# Fitting a minibinder to a DUF6968 domain, side chain by side chain

The surface this binder covered was a patchwork of helix, strand and loop, with exposed hydrophobic side chains lying among charged and polar ones. It belongs to a DUF6968 domain-containing protein from an unclassified Aquabacter, and the sequence used may represent just one domain of that protein.

Target sequence: MLVLTHHLYLKTRKGERAFDIRVFQPVQLQVPVGTAWSCRYEIDWPDGPVKSEGFGFDALQALMSALKMVGAEIYSTTYHREGRLRAYETEEGYGFPVASSLQDLLVGVDAI

The starting minibinder, 72 residues long: SKSQPEKNFFELGKYPLYEIANEYSDEKLREKILSVIEEAQKLFDNGKGTAMDLIVVAMVKVRQLISAHLKQ

Here is the predicted structure of the unmutated complex.
């Protein structure tokens, strides 16, 4: 079940192109180390969709892992490094939590 | 590292990474994935991040390696 959709915009020579980030309801899994949860996400990058999932021992941990994976996905792109991405009209940043090893890359609303 | 719950979380996170490494017959890709896991393990053992953050970064790196491999 879809939990949220967040919009990003990519600068192109023809203007801005909107695309979606989707995060889904965490679901319980069975794994060798006990009960686990997964939280799927999808990013409809203009050059090809990305799908993956975060894991945790409860729904909250799985959700937080997935949100941080989205943050890492965004900040690791050449789109971000080239300044071609935005989420907000007048603010920099994208709204996702980001793993501590990436904190020097954060901009705008993500840097608080 | 840290507490037993954090160690357990790190082990949970490594499980899907090893499963992914075993899905591909390309030896060069598998070696790159295993190297990502090894790097994350070293950082964890040396206290250079939380289990969640290290697993998150490793998962994204592995997804990107696979994506690059499949484009070839």

All structures here were predicted, and all effects on binding were computed from them rather than measured.

The binder approached with two helices. Its helix 1 laid N8, F9, L12 and P16 across the target's F55, G56 and F57. Its helix 3 ran along the target helix bearing Q61 to S76, and also reached the loop and helix around the target's A99 and S100. A script chose the substitutions, all in the binder, and each mutant was built on the running best and compared with it.

## 1. L12Q and V60R

This double mutant underperformed the starting design in silico by a wide margin, and could not be placed confidently on the target. L12 in helix 1 had covered the target's G56 and F57, while V60 in helix 3 had nestled against its M69, A72 and E73. Polar replacements probably suited these largely hydrophobic contacts poorly, though their effects could not be separated.

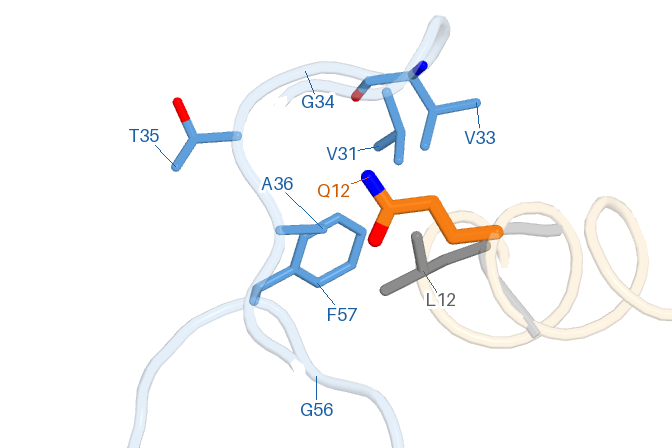
L12Q overlaid on the earlier design's pose near target V31, A36, G56 and F57, with the old side chain gray, the new one orange and target residues blue. These views use one predicted model apiece and draw its polar contacts as dashes; only those that persist from model to model count as bonds in the text.

## 2. M52Q

M52Q fell far short of the running best in silico. The methionine in helix 3 had lain against target Q61, M64 and K68. Glutamine still touched M64 and made hydrogen bonds to S65, K68 and the backbone of Q61. A polar group must give up water to form such bonds, so they may not have repaid the loss of hydrophobic packing.

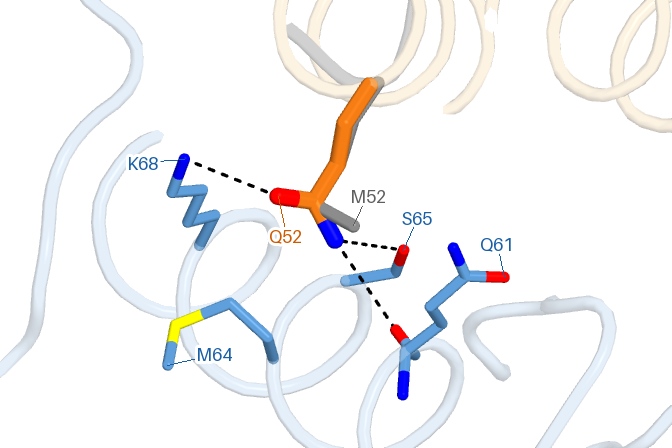
M52Q beside target Q61, M64, S65 and K68.

## 3. L12V and D53G

Together, L12V and D53G underperformed badly in silico, leaving no reliable binding arrangement. D53 in helix 3 had formed a salt bridge with target K68, touched A99 and hydrogen-bonded to both the side chain and backbone of S100. Glycine has no side chain for that work, and valine shortened the reach of position 12. Either could have mattered.

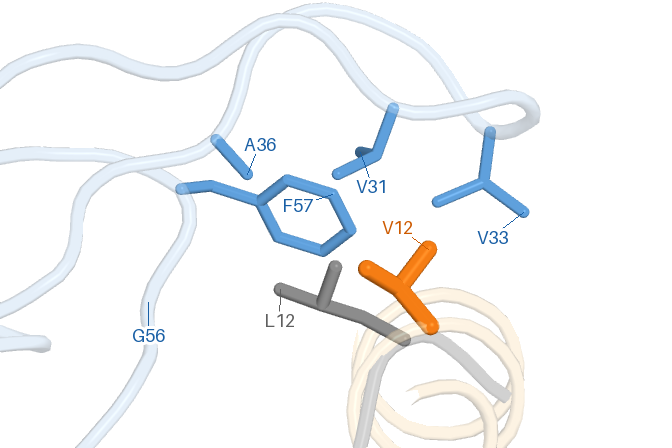
L12V overlaid on the earlier pose, near target V31, A36, G56 and F57.

## 4. F9L

A large computed setback followed F9L, and the binder's position became uncertain. The helix 1 phenylalanine had rested on target G56, F57 and Q61. Leucine is also hydrophobic, which suggested that the ring's size or flat shape mattered.

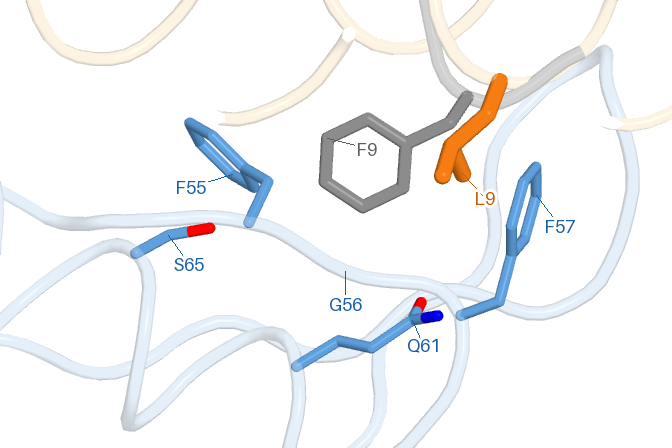
F9L overlaid on the earlier pose, near target G56, F57 and Q61.

## 5. P16I and D53I

The mutant carrying P16I and D53I trailed the running best by a long way in silico and yielded no trustworthy complex. P16 in helix 1 had touched target F55, a contact that isoleucine could in principle keep. At position 53, isoleucine could offer neither a charge to target K68 nor hydrogen bonds to S100, making it the likelier culprit.

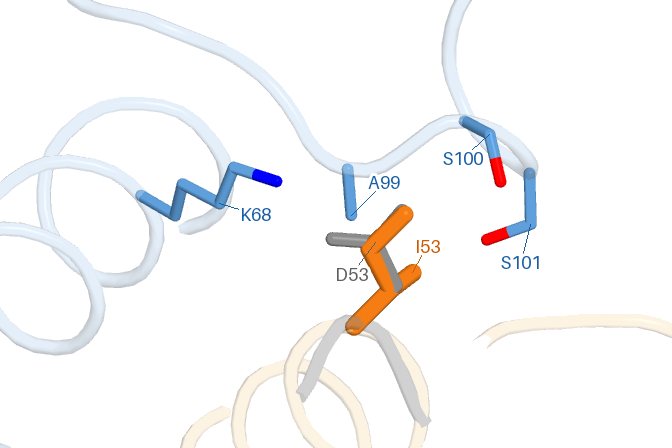
D53I overlaid on the earlier pose, near target K68, A99, S100 and S101.

## 6. L70E

L70E outperformed the starting design in silico and became the running best. Neither leucine nor glutamate at this late position in helix 3 made lasting contact with the target. Glutamate may have suited the binder's own surface better, but the contacts did not explain the gain.

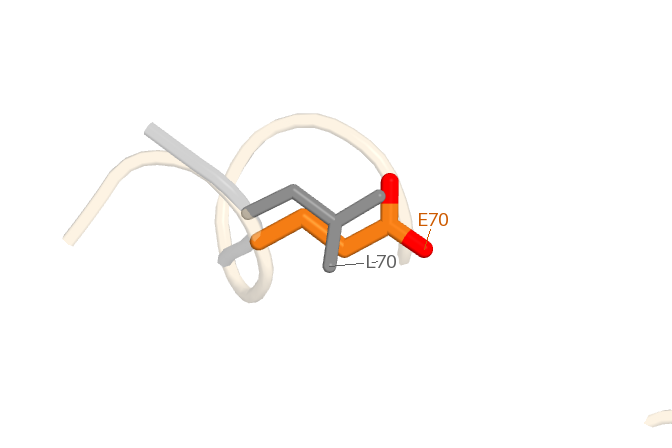
L70E, with no target residue close enough to be drawn.

## 7. L12E and D53A

With L12E and D53A added, the design underperformed heavily in silico and had no dependable placement. Glutamate put a charge where leucine had covered target G56 and F57, and alanine removed the carboxylate that had engaged K68 and S100. Both were plausible causes.

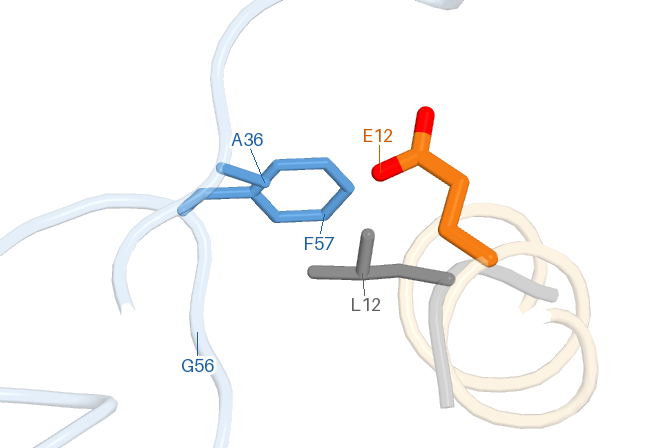
L12E overlaid on the earlier pose, near target A36, G56 and F57.

## 8. V60T

V60T did far worse than the running best in silico, with no convincing model of the complex. Threonine has nearly the shape of valine, but swaps a methyl for a hydroxyl. The site against target M69, A72 and E73 therefore seemed to need nonpolar character as well as a good fit.

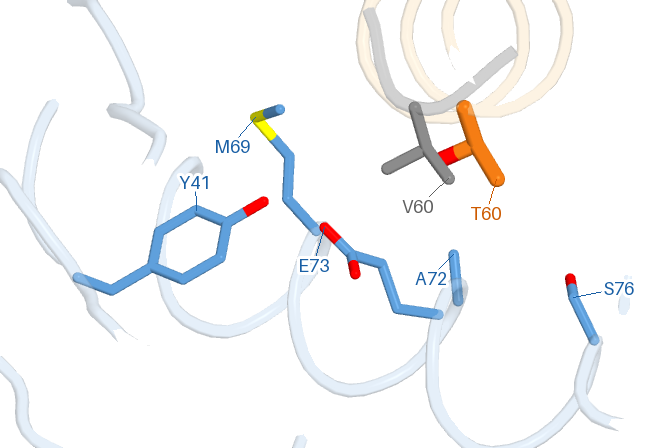
V60T among target Y41, M69, A72, E73 and S76.

## 9. D45E

D45E roughly matched the running best in silico and was not kept. This helix 2 position had no persistent contact with the target in either form, so lengthening the side chain while keeping its charge probably changed little.

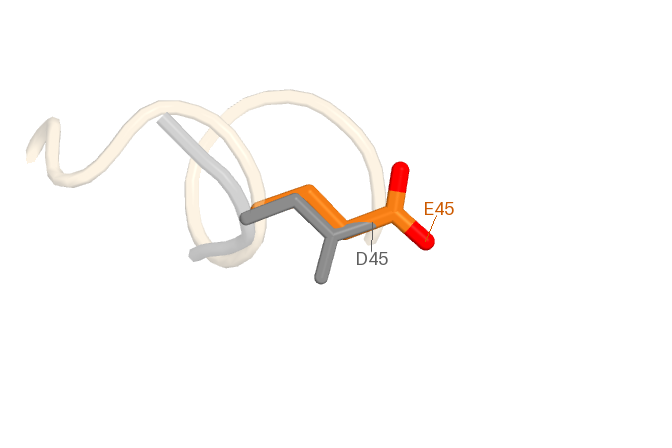
D45E, with no target residue near enough to appear.

## 10. V56A

Trimming helix 3 with V56A made the design underperform in silico. Valine had sat against target S65, K68 and M69. Alanine kept K68 and M69 but lost S65, which the binder's M52 now touched. The smaller side chain probably left the space between the helices less well filled.

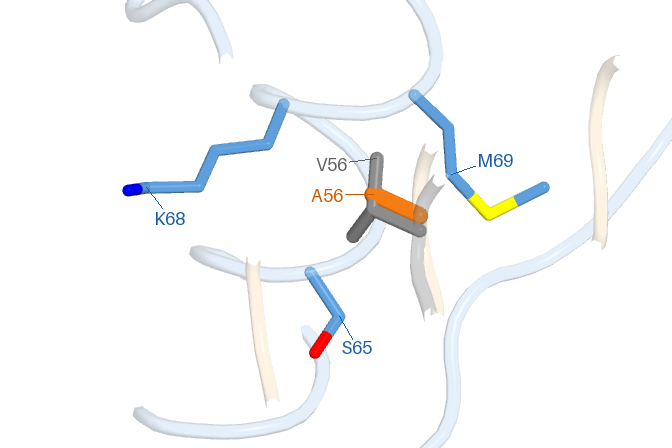
V56A facing target S65, K68 and M69.

## 11. M52L and Q64R

The pairing of M52L and Q64R underperformed sharply in silico, and its docking was unresolved. Branched leucine may have fitted target Q61, M64 and K68 less well than flexible methionine. Farther along helix 3, a longer, charged arginine replaced the glutamine that had hydrogen-bonded to target S76. Neither substitution could be singled out.

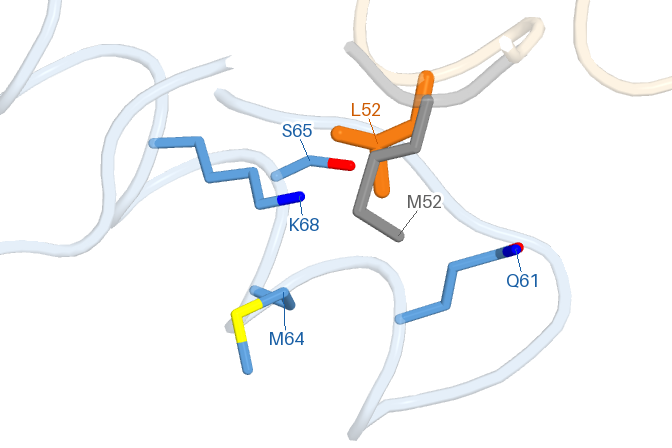
M52L near target Q61, M64, S65 and K68.

## 12. N8F

N8F underperformed the running best in silico. Both asparagine and phenylalanine at this helix 1 position leaned on target F57. Offering that aromatic residue another ring brought no new partners, and the contacts gave no clear reason for the decline.

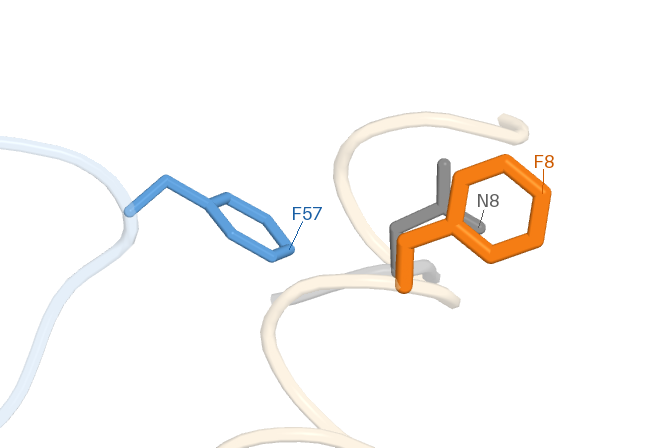
N8F next to target F57.

## 13. F9W and L12I

Combining F9W with L12I left the design far behind in silico. Tryptophan kept target G56 and F57 and reached F55, but lost Q61. Isoleucine lost G56 and only grazed target V33, T35, A36 and F57. The binder's N8 also left F57, while its Y15 met target V31. Together, the altered shapes appeared to seat helix 1 less snugly.

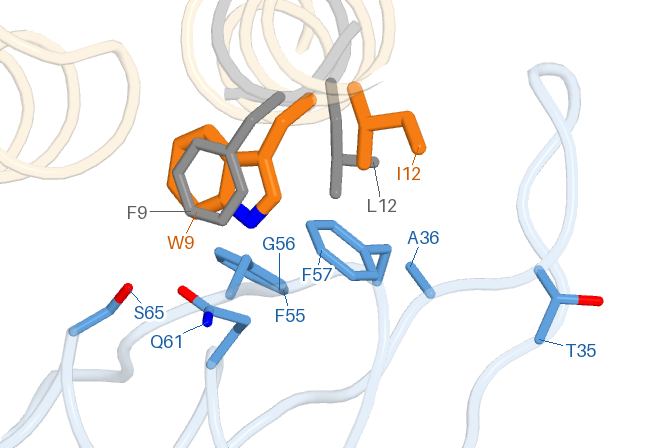
F9W and L12I near target A36, F55, G56, F57 and Q61.

## 14. D53V and V56I

D53V with V56I underperformed severely in silico, and no credible complex emerged. Valine could not replace the aspartate's polar links to target K68 and S100, and isoleucine may have crowded S65, K68 and M69. Every mutant lacking D53 had fared very poorly, though each carried a second substitution.

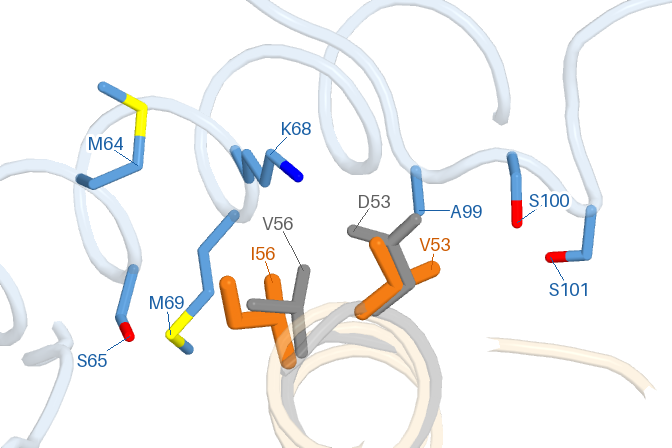
V56I and D53V overlaid on the earlier pose, near target S65, K68, M69 and S100.

## 15. R63T

The computed result for R63T was far below the running best. The helix 3 arginine had stretched across target V50 and formed a salt bridge with E73. Short, neutral threonine merely brushed V50, S52 and E73, and the binder's M59 lost target F55. New contacts, from binder L12 to target A36 and a salt bridge from binder K71 to target D47, apparently could not make up for the missing reach and charge.

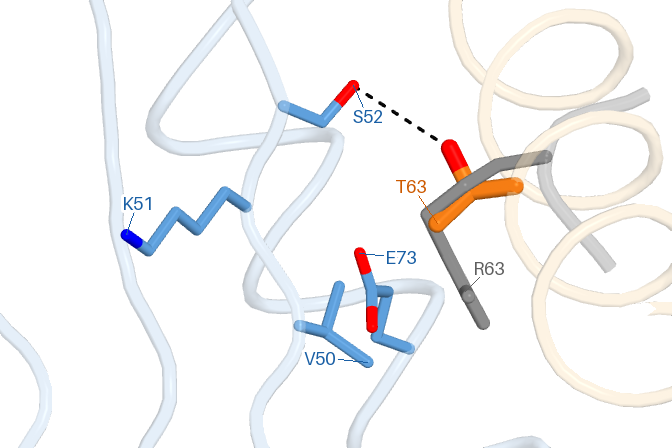
R63T opposite target V50, S52 and E73.

## 16. F9I

F9I also underperformed greatly in silico. Isoleucine held on to target F57 but lost G56 and Q61, although the binder's L12 picked up target A36. Along with F9L and the double mutant containing F9W, this suggested that phenylalanine's particular shape suited the site.

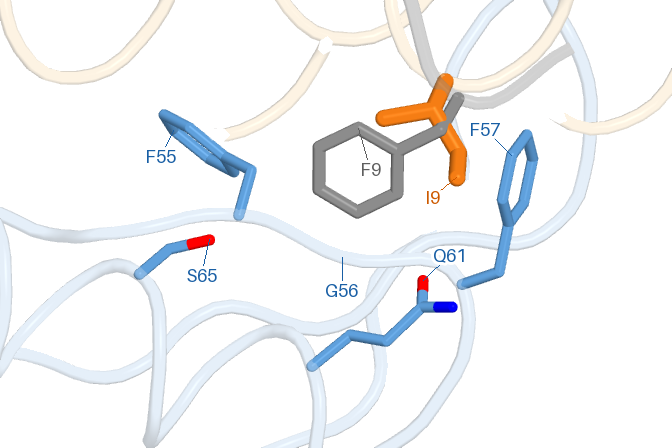
F9I near target G56, F57 and Q61.

## 17. P16I and I66V

P16I and I66V together outperformed the running best in silico and were carried forward alongside L70E. I16 touched target F55, as proline had, while position 66 in helix 3 stayed out of steady contact. The binder's L12 gained target V31 and A36, and its Y15 gained V31, while its F9 let go of G56 and F57.

Replacing proline restores a backbone hydrogen-bond donor, which may have let helix 1 settle differently, but neither substitution was tested alone. The result did add to the suspicion that D53I had caused the trouble in mutant 5.

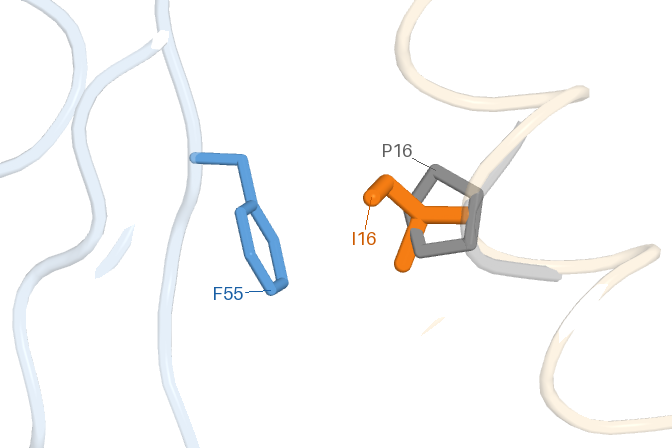
P16I beside target F55.

## 18. V60W

V60W underperformed the new running best by a large margin in silico. Tryptophan touched target A72, E73 and S76 but lost M69. The hydrogen bond from binder Q64 to target S76 disappeared, as did the contacts of binder L12 with target V31 and binder R63 with target S52. The bulky ring probably pushed the partners out of alignment.

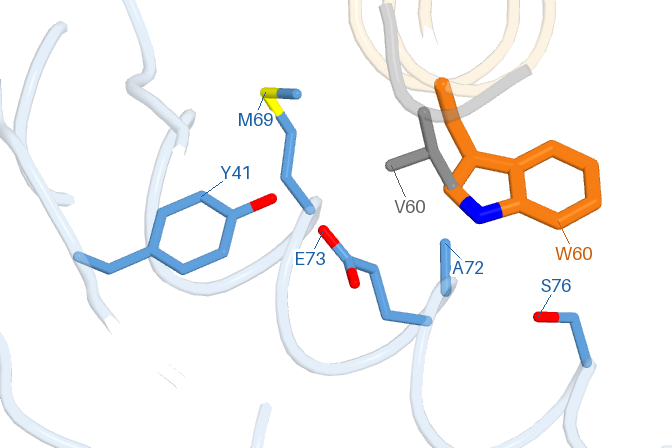
V60W among target Y41, M69, A72, E73 and S76.

## 19. V60E

In silico, V60E performed far below the running best. Glutamate lost valine's contacts with target M69 and A72 and sat close to E73, where like charges would be expected to repel. The binder's L12 again lost target V31. All the replacements tried at position 60 were consistent with a need for something small and nonpolar.

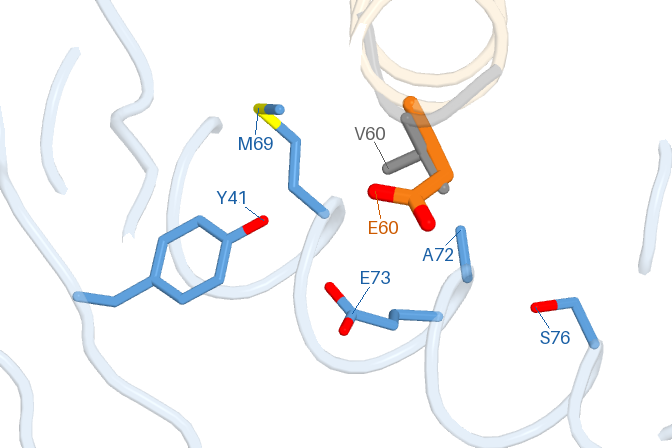
V60E near target M69, A72 and E73.

## What this target wants from a binder

The overall best design was mutant 17, carrying P16I, I66V and L70E. It far outperformed the starting design in silico, and its interface was predicted with confidence.

Final sequence: SKSQPEKNFFELGKYILYEIANEYSDEKLREKILSVIEEAQKLFDNGKGTAMDLIVVAMVKVRQLVSAHEKQ

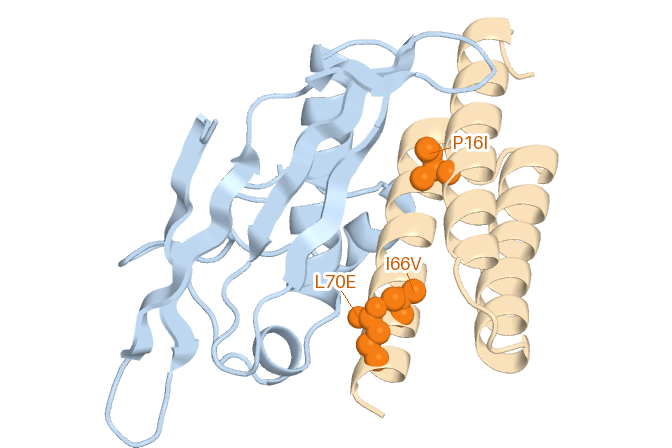
The whole final complex, with the target pale blue, the binder pale orange and side chains that differ from the start shown as orange spheres.

In binder helix 1, the predictions favored hydrophobic coverage. L12 spanned target V31, A36, G56 and F57, with Y15 on V31 and P32, and I16 on F55. Phenylalanine was preferred at position 9, ending up against target Q61, and asparagine did better than phenylalanine at position 8.

In helix 3, they favored a closely fitted nonpolar stripe: M52 against target Q61, M64 and K68, with V56, M59 and V60 around target M69. Polar partners flanked it, with binder D53 meeting target K68 and S100, R63 pairing with target E73, and Q64 bonding to target S76. The case for L12, D53 and Q64 was less direct, since none was changed alone.

The predictions argued against polar side chains at 52 or 60, bulk at 60, shrinking 56, swapping the ring at 9 for an aliphatic side chain, and giving up the charged partners of target K68 and E73. They favored keeping these contacts and exploring around them, including at positions that do not touch the target.